Antibody mutations at an N-acetyltransferase surface

The antibody Fv reviewed here covers a mixed surface of an N-acetyltransferase. Strands supply a hydrophobic patch flanked by acidic and polar side chains, a neighbouring helix presents both a lysine and a glutamate, and the C-terminal tail offers hydrophobic residues before ending in another glutamate.

Target sequence: MTIQYLEGKHRFYVPGLAGEPDVAEVTFQREGDNIGIIDHIYVNPNYRGQGIAEHLFELAVEKLKQEGRKIIPVCSYAKVQFERKTHLQHLLVKE

Starting Fv: VH: QVQLQQSGPRLVRPSQTLSLTCAISGDSISSKRVLWSWIRQSPSRGLEWLGRTYYVDEWLNKYAVSVESRITVNPDTSRNQFTLQLNSVTPEDTALYYCARGLLGVKRPNYFDYWGQGTLVTVSS VL: QSALTQPASVSGSPGQSITISCTGTSSNIGGSNNVHWYQQHPDKAPKVLLYEVSKRPSGVSSRFSGSKSGNTASLTISGLQAEDQADYHCQSIGHGLASVFGGGTKLTVL

In silico complex, binder last:
């Protein structure tokens, strides 16, 4: 089965079957012209171990980067990903 | 040391506007990525976040869906304070109102670290 | 109704351990470790007790610990003391950095 990733206004997500909840999502917010916030990542436990969270994270980061935004990772998954992926750290809001 | 000092009336009649002020010392209202929020507390609903004002490259606002049609939170940079206006109040708006500071940043936890003293507002005829 | 469910009250005797639960959904507690706990003594503003599920700010006793499993976060107080008698509030930070709180739990120390 191919995992289908869809884009919304403030998220990327994996839809459920008709009438069922979405399988996974990453949500983000735009603050002013220059900042993006990755605030939530969820993956249904039955779908864990398939790289879904990492792909959702990558989609969110690429979207915010293409918009020219620096990133504040608020959710713990996103924080860990930025700590581990040093090549992305230049995208972080400076403190 | 950051301190938040609240002021405003304690009794408001139904259909009127509730207005409260939160004066800040030990920090600037214009500090980047500081979330200046209003929160209320009632026995039936517990703590309820109402909204915030926040400076990034411009002033931004975010309001809870439950009150977004009636609420305004405004910064006052000249007095280093921010205000709450809640229009068309009903007895359901009776609560203990707090202002609070939160932080937003890569290395800054986003809980509310400083709170005002609280203002009990009664909405009654 | 509160977005997060807490028991209305819990009680314990000095020296015992107690646990306060906070149950939400996959869209708040289940999807994020931005879960915070506040302690509130009578006539005082809330004060942060734990943040990000289990982290303690400076000055908070190690008697306070936290955990999360699925959609439920838990605050555990070990070695219960009289001064622990207070209200306890859980918070989750969700989409848009909107806060949701539990209804609060009154802890009585017998």
């Amino acid at each position: 089965m191919t995992i289908q990733y869809l884009e919304g206004k403030h998220r990327f997500y994996v839809p459920g079957l008709a009438g069922e909840p979405d399988v996974a999502e990453v949500t983000f917010q735009r603050e002013g012209d220059n900042i993006g916030i990755i605030d939530h990542i969820y993956v249904n436990p039955n779908y864990r171990g398939q790289g879904i969270a990492e792909h959702l994270f990558e989609l969110a980061v690429e979207k915010l980067k293409q918009e020219g935004r620096k990133i504040i990772p608020v959710c713990s998954y996103a924080k860990v990903q930025f700590e581990r992926k040093t090549h992305l750290q230049h995208l972080l809001v400076k403190e | 040391q950051v301190q938040l000092q609240q002021s405003g009336p304690r009794l408001v009649r139904p259909s009127q506007t509730l207005s409260l002020t939160c004066a800040i010392s030990g920090d600037s209202i214009s500090s980047k990525r500081v979330l200046w929020s209003w929160i209320r507390q009632s026995p039936s609903r517990g703590l309820e976040w109402l909204g915030r004002t926040y400076y990034v490259d411009e002033w931004l606002n975010k309001y809870a869906v439950s009150v977004e049609s009636r609420i305004t939170v405004n910064p006052d940079t000249s007095r280093n304070q921010f205000t709450l206006q809640l229009n068309s109040v009903t007895p359901e708006d009776t609560a203990l109102y707090y202002c609070a500071r939160g932080l937003l940043g890569v290395k800054r936890p986003n809980y509310f670290d400083y709170w005002g003293q609280g203002t009990l507002v009664t909405v009654s005829s | 109704q509160s977005a997060l469910t807490q028991p209305a009250s819990v009680s314990g005797s000095p020296g015992q351990s107690i646990t306060i639960s906070c149950t939400g959904t996959s869209s708040n507690i289940g999807g994020s470790n931005n879960v915070h706990w506040y302690q509130q003594h009578p006539d005082k503003a809330p004060k942060v007790l734990l943040y990000e599920v289990s982290k303690r700010p400076s000055g908070v006793s190690s008697r306070f610990s936290g955990s999360k499993s699925g959609n439920t976060a838990s605050l555990t107080i070990s070695g219960l003391q009289a001064e622990d008698q207070a209200d306890y509030h859980c918070q989750s930070i969700g989409h848009g950095l909107a806060s949701v709180f539990g209804g609060g739990t009154k802890l009585t120390v017998l």

All structures and outcomes here are model predictions, with no experimental test behind them. Antibody residues carry HC or LC for the heavy or light chain, and unprefixed residues belong to the target. Numbering runs sequentially along each chain rather than following an antibody scheme.

At the start, the HC loops reach Glu31, Asn34, the patch formed by Ile35, Ile37 and Ile72, and the tail from Leu92 to Glu95. The LC loops cover the strands around Asp39 and the stretch from Val74 to Lys79. Each variant is built on, and compared with, the best design so far, called the template.

HC Y54F/LC H95K is predicted to be harmless, and the template stays as it is. HC Phe54 rests against Ile72, whereas the tyrosine lay against Glu31. LC Lys95 only grazes Gln29 and Asp39, giving up the histidine's hydrogen bonds to them and to Thr27. Those bonds may be dispensable, or a new salt bridge from HC Arg52 to Glu31 may compensate.

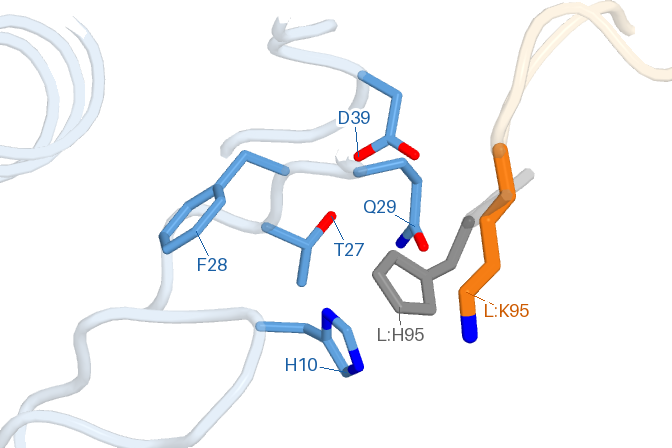
LC H95K, with the old side chain in gray, the new one in orange, and target residues including Thr27, Gln29 and Asp39 in blue. These views use one predicted model apiece and draw its polar contacts as dashes; some don't hold up in repeat predictions, and the text doesn't count them.

HC L60I/V106I leaves predicted affinity about level and is not kept. The contact at HC position 60 moves from Glu31 to Ile35. HC Ile106 retains Leu92 and reaches Pro73 and Glu83, but loses the valine's contacts with Val93 and Glu95, including a backbone hydrogen bond. The exchange appears roughly even.

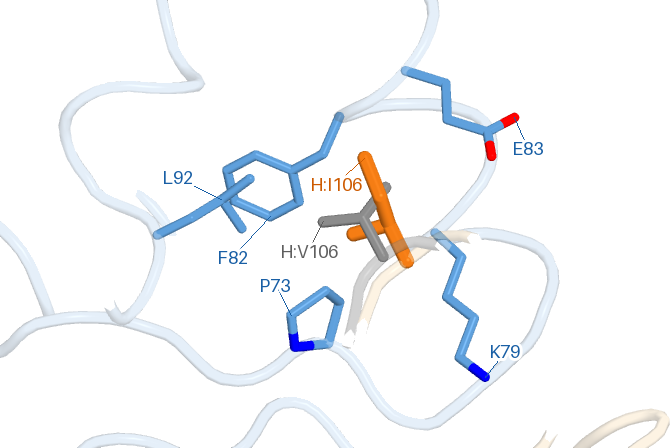
HC V106I near Pro73, Glu83 and Leu92, with the old binder superimposed on the new pose.

HC L60Y/V106I is predicted to boost binding, and both mutations enter the template. HC Tyr60 spans Glu31 and Ile35, where leucine reached only Glu31. The pose shifts, HC Ile106 lies against Pro73, Lys79, Glu83 and Leu92, and HC Arg52 pairs with Glu31. Only HC position 60 distinguishes this variant from the previous one, which points to the tyrosine, perhaps because its broad ring covers more of the strands.

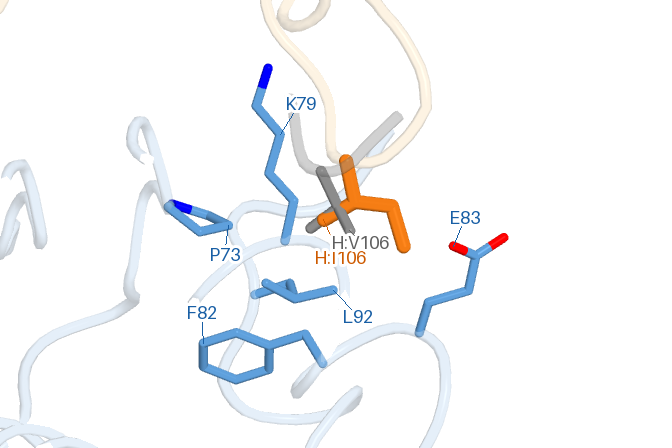
HC V106I among Pro73, Lys79, Glu83 and Leu92, with the old binder overlaid on the new pose.

With HC R52Y, predicted affinity falls, so the arginine stays. Its salt bridge to Glu31 becomes a hydrogen bond, suggesting that a neutral donor is a poorer partner for this carboxylate. Hydrogen bonds from HC Asp57 to Asn34 and from LC His95 to Asp39 also disappear.

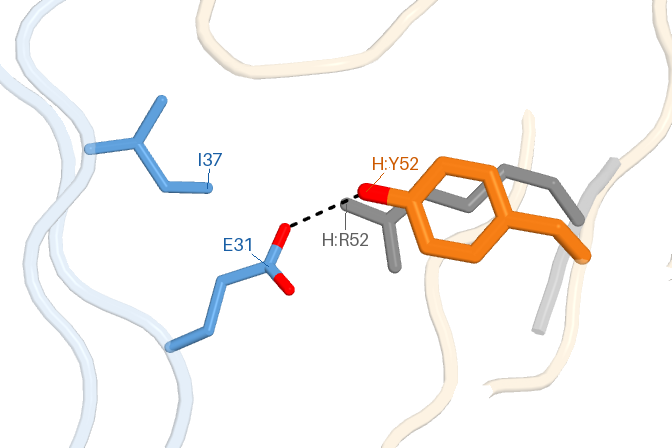
HC R52Y beside Glu31 and Ile37.

LC H95G is predicted to be harmless but is not adopted. The histidine touches Thr27 and Gln29 and hydrogen-bonds to Asp39, while glycine hardly reaches Asp39. Despite its contacts, this side chain seems to contribute little overall.

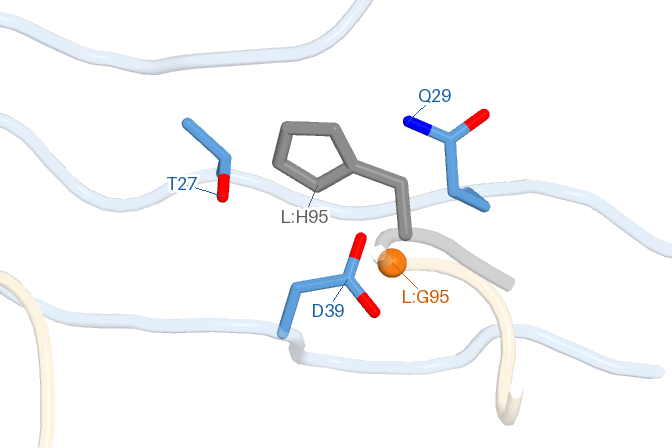
LC H95G with Thr27, Gln29 and Asp39.

LC N34D is predicted to be helpful and joins the template. A hydrogen bond to the Val74 backbone gives way to a salt bridge with Lys79, which already pairs with LC Glu52. A second carboxylate plausibly suits this positive site. LC Ser32 also gains hydrogen bonds to the Ile41 backbone and LC Ser26 meets Tyr42, so part of the benefit may come from how the loop settles.

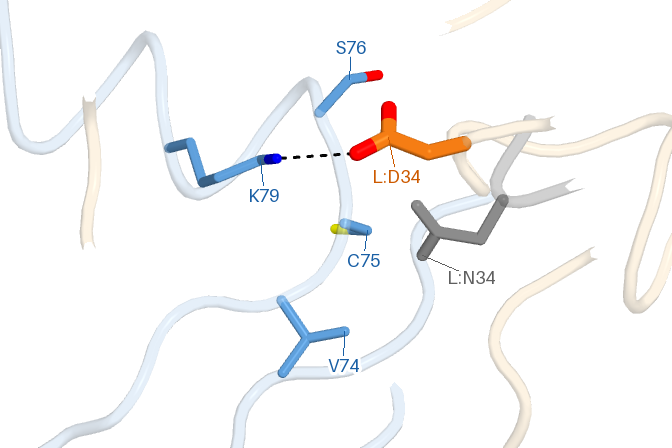
LC N34D near Val74, Ser76 and Lys79.

On the updated template, LC H95G again makes little difference to predicted affinity and is left out. Packing against Thr27, Gln29 and Asp39 dwindles to glancing contact with the latter two, and the Asp39 hydrogen bond goes. Such polar contacts may do little more than repay the cost of displacing water.

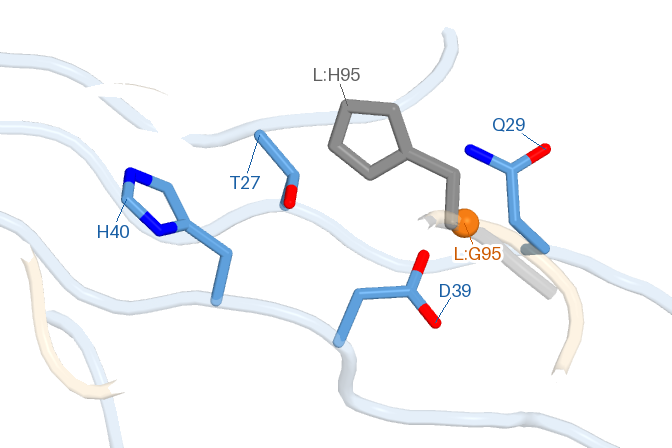
LC H95G facing Thr27, Gln29, Asp39 and His40.

LC E52W is predicted to diminish binding and is dropped. Tryptophan finds no lasting partner to replace the glutamate's salt bridge with Lys79, and LC Ser32 loses its hydrogen bonds to Ile41. The acid at LC position 34 apparently does not make this one redundant.

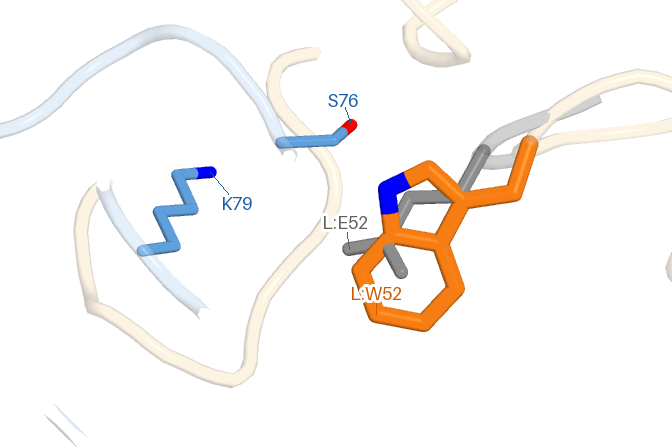
LC E52W beside Ser76 and Lys79.

HC R52G/LC E52R is predicted to be very harmful, and the template is unchanged. The salt bridges to Glu31 and Lys79 both vanish, neither new residue holds a contact, and the antibody takes a different pose. Arginine in place of the LC acid could also repel Lys79, although the two mutations' shares of the damage cannot be separated.

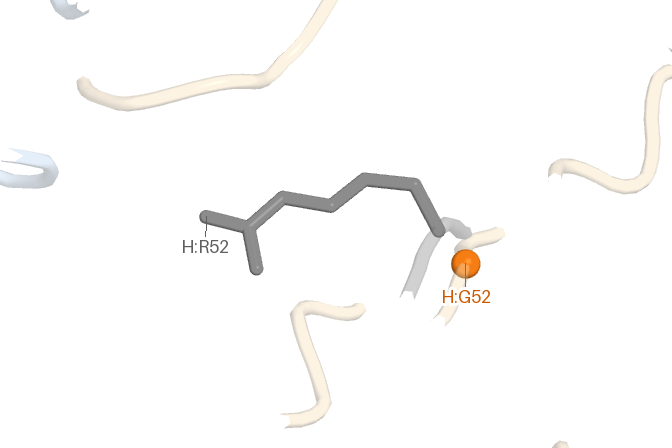
HC R52G, with the old binder superimposed on the new pose and no target residue near enough to show.

Predicted affinity falls with HC Y54N, which is discarded. Tyrosine hydrogen-bonds to Glu31 and lies against both Glu31 and Ile72, whereas the shorter asparagine only brushes Glu31. Since phenylalanine is tolerated in the earlier paired variant, the aromatic ring probably matters more than the hydroxyl.

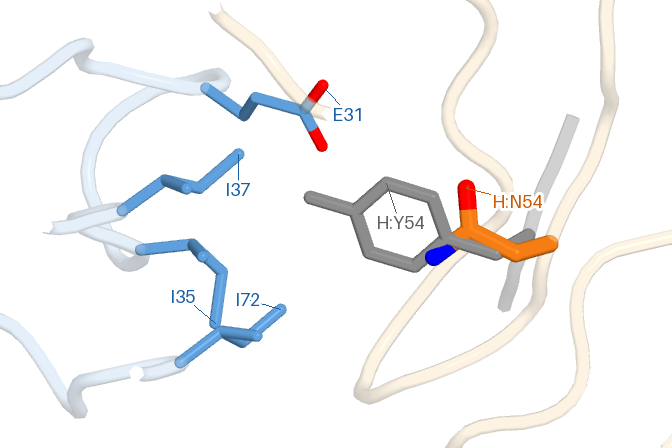
HC Y54N with Glu31, Ile35, Ile37 and Ile72.

LC G30L is predicted to be neutral and is not carried forward. Glycine makes only faint contact with Tyr42, and leucine finds no stable contact. Nearby loop contacts with His40, Ile41 and Tyr42 are lost while hydrogen bonds to Ser76 and Lys79 appear, possibly offsetting them.

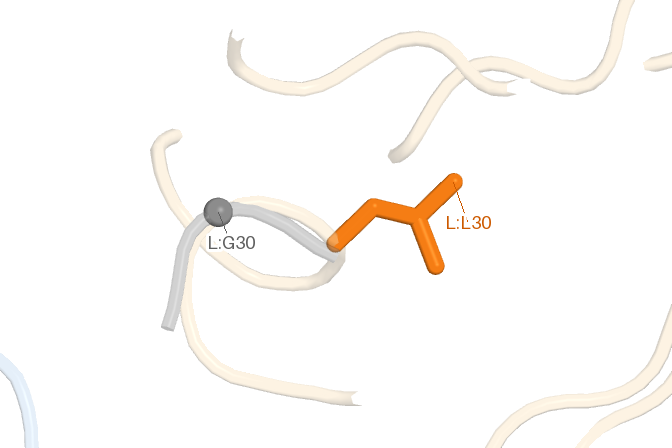
LC G30L, with no target residue within drawing distance.

HC K107R/LC E52W is predicted to be harmful, so neither mutation stays. HC Arg107 preserves the lysine's packing and salt bridge with Glu83. LC Trp52 again forfeits the Lys79 bridge, and LC Ser32 again loses its bonds to Ile41. Given its effect alone, the tryptophan is the likelier cause.

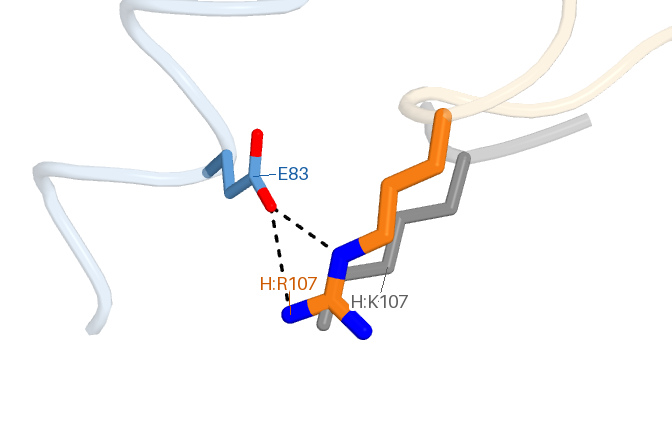
HC K107R next to Glu83.

With HC K107Y/LC G96H, predicted affinity holds steady and the template stands. HC Tyr107 still touches Glu83 but cannot form a salt bridge. LC His96 keeps the backbone hydrogen bond to Asp39, and its side chain reaches Gln29 and hydrogen-bonds to Glu31. A loss and a gain may cancel, or both may be minor.

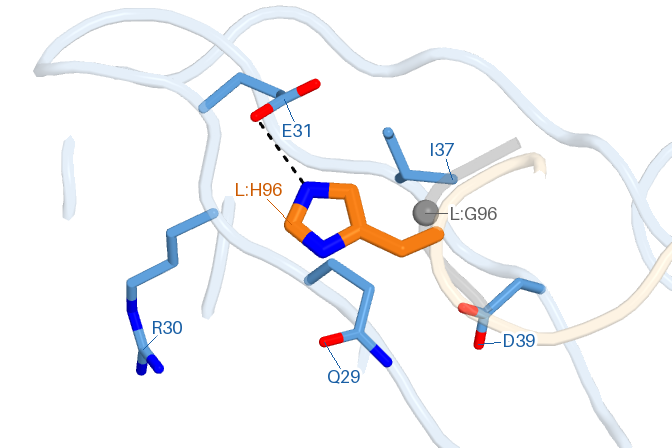
LC G96H among Gln29, Glu31, Ile37 and Asp39.

HC Y60I is predicted to diminish binding, and the tyrosine is retained. Both side chains touch Glu31 and Ile35, so their partners alone do not explain the difference. Nearby, HC Asp57 loses its hydrogen bond to Asn34, HC Tyr54 stops packing against Glu31, and HC Glu58 bonds to the Asp33 backbone, bringing two negative charges close. The ring may help position the whole loop.

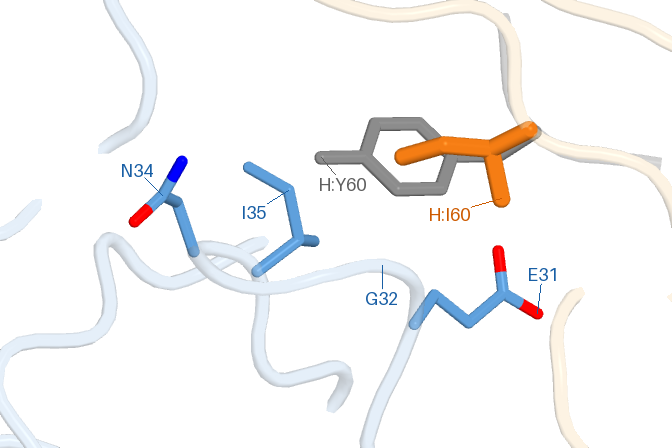
HC Y60I near Glu31, Asn34 and Ile35.

Predicted affinity rises with HC R33I, which becomes part of the template. Arginine forms a salt bridge with Glu95, while isoleucine stays in contact with that residue and adds Ile72 and Val93. A branched hydrocarbon appears better suited to this junction of hydrophobic patch and tail. HC Arg108 still pairs with Glu95, which may make the lost charge affordable.

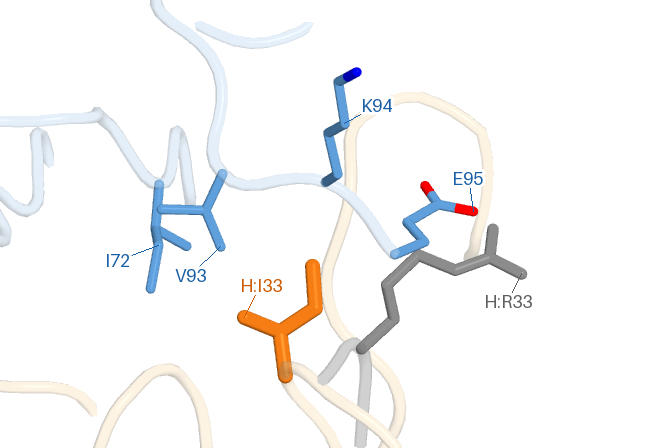
HC R33I with Ile72, Val93, Lys94 and Glu95.

HC R108K/LC N33D is predicted to be harmful and is set aside. HC Lys108 keeps the Glu95 salt bridge and the backbone hydrogen bond to Lys79, but lacks the arginine's packing against Glu95. LC Asp33 gives up a hydrogen bond to His40 and only skims Ser76. HC Leu104 also loses contact with Ile72, and LC Ser32 its bonds to Ile41. Either mutation, or both, could be responsible.

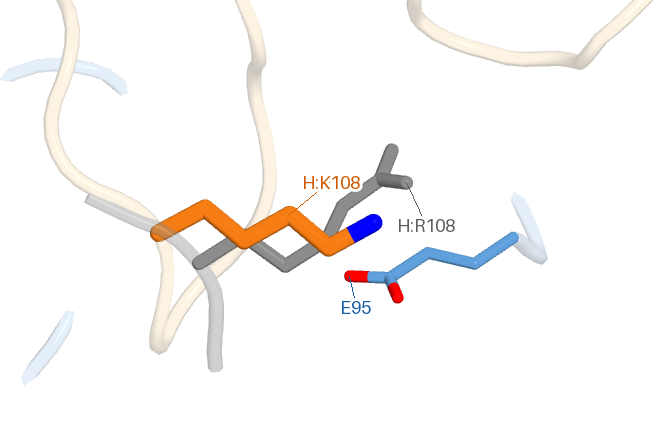
HC R108K beside Glu95.

LC N33M is predicted to be harmless, though it is not taken up. Methionine lies against His40 instead of hydrogen-bonding to it, and Ser76 trades bonds with LC Ser32 for one with LC Asp34. The asparagine's hydrogen bond therefore looks replaceable.

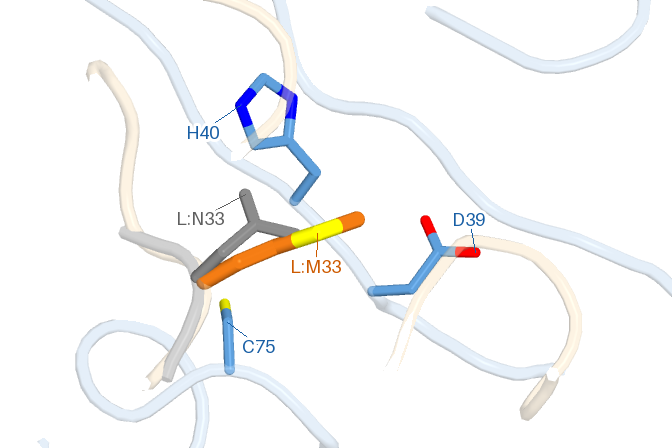
LC N33M near Asp39, His40 and Cys75.

LC S27G/G30K leaves predicted affinity essentially unchanged, and neither mutation is kept. LC position 27 remains in marginal contact with His40, while LC Lys30 leans on Tyr42 more fully than glycine does. Added contact at this edge seems to bring little.

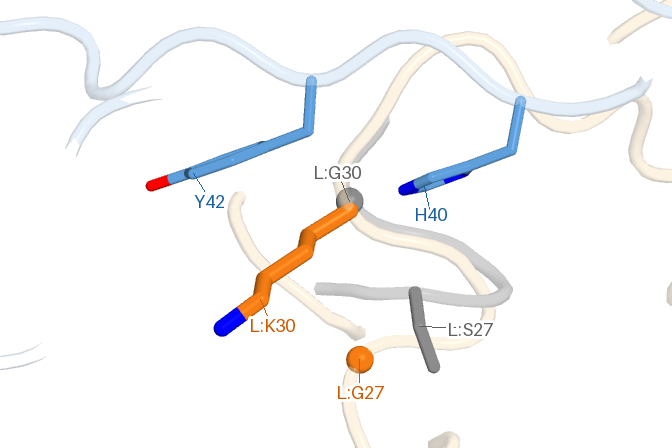
LC S27G/G30K alongside His40 and Tyr42.

The best design overall carries HC R33I/L60Y/V106I and LC N34D. It is predicted to bind far better than the starting Fv, and its interface is modelled with confidence.

Final Fv: VH: QVQLQQSGPRLVRPSQTLSLTCAISGDSISSKIVLWSWIRQSPSRGLEWLGRTYYVDEWYNKYAVSVESRITVNPDTSRNQFTLQLNSVTPEDTALYYCARGLLGIKRPNYFDYWGQGTLVTVSS VL: QSALTQPASVSGSPGQSITISCTGTSSNIGGSNDVHWYQQHPDKAPKVLLYEVSKRPSGVSSRFSGSKSGNTASLTISGLQAEDQADYHCQSIGHGLASVFGGGTKLTVL

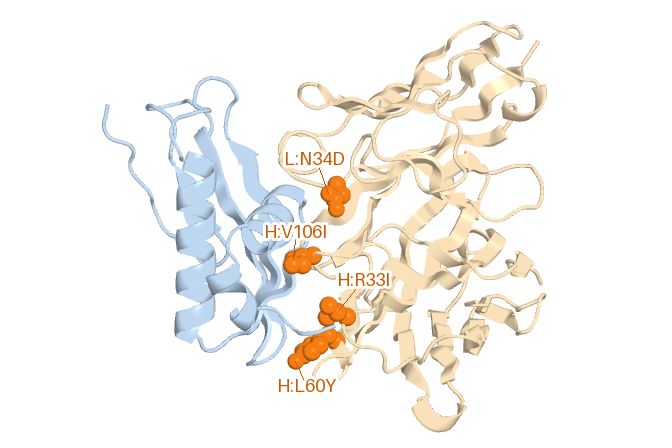
The whole final complex, with the target in pale blue, the binder in pale orange and the side chains changed from the start as orange spheres.

The predictions favor a binder that covers the hydrophobic patch and matches the charges around it. Near Glu31, that means a positive side chain at HC 52 and aromatic rings at HC 54 and HC 60, reaching Ile72 and Ile35 respectively. At HC 33, an aliphatic residue against Ile72 and Val93 is preferred to arginine. HC Ile106 spans the helix and tail, and HC Arg108 pairs with Glu95, though no variant isolates either. Around Lys79, the predictions favor acids at LC 52 and LC 34, with the caveat that only the LC Glu52 bridge appears among the final model's contacts. LC Ile93 and LC Leu97 cover Val74, and LC Ser32 bonds to the Ile41 backbone, but none of these is probed by mutation.

There appears to be more freedom at LC 27, 30 and 95, and LC 33 accepts methionine. The predictions argue against removing the charge at position 52 of either chain, above all in both together, against replacing the HC 54 or HC 60 ring with a smaller non-aromatic side chain, and against the HC R108K/LC N33D combination.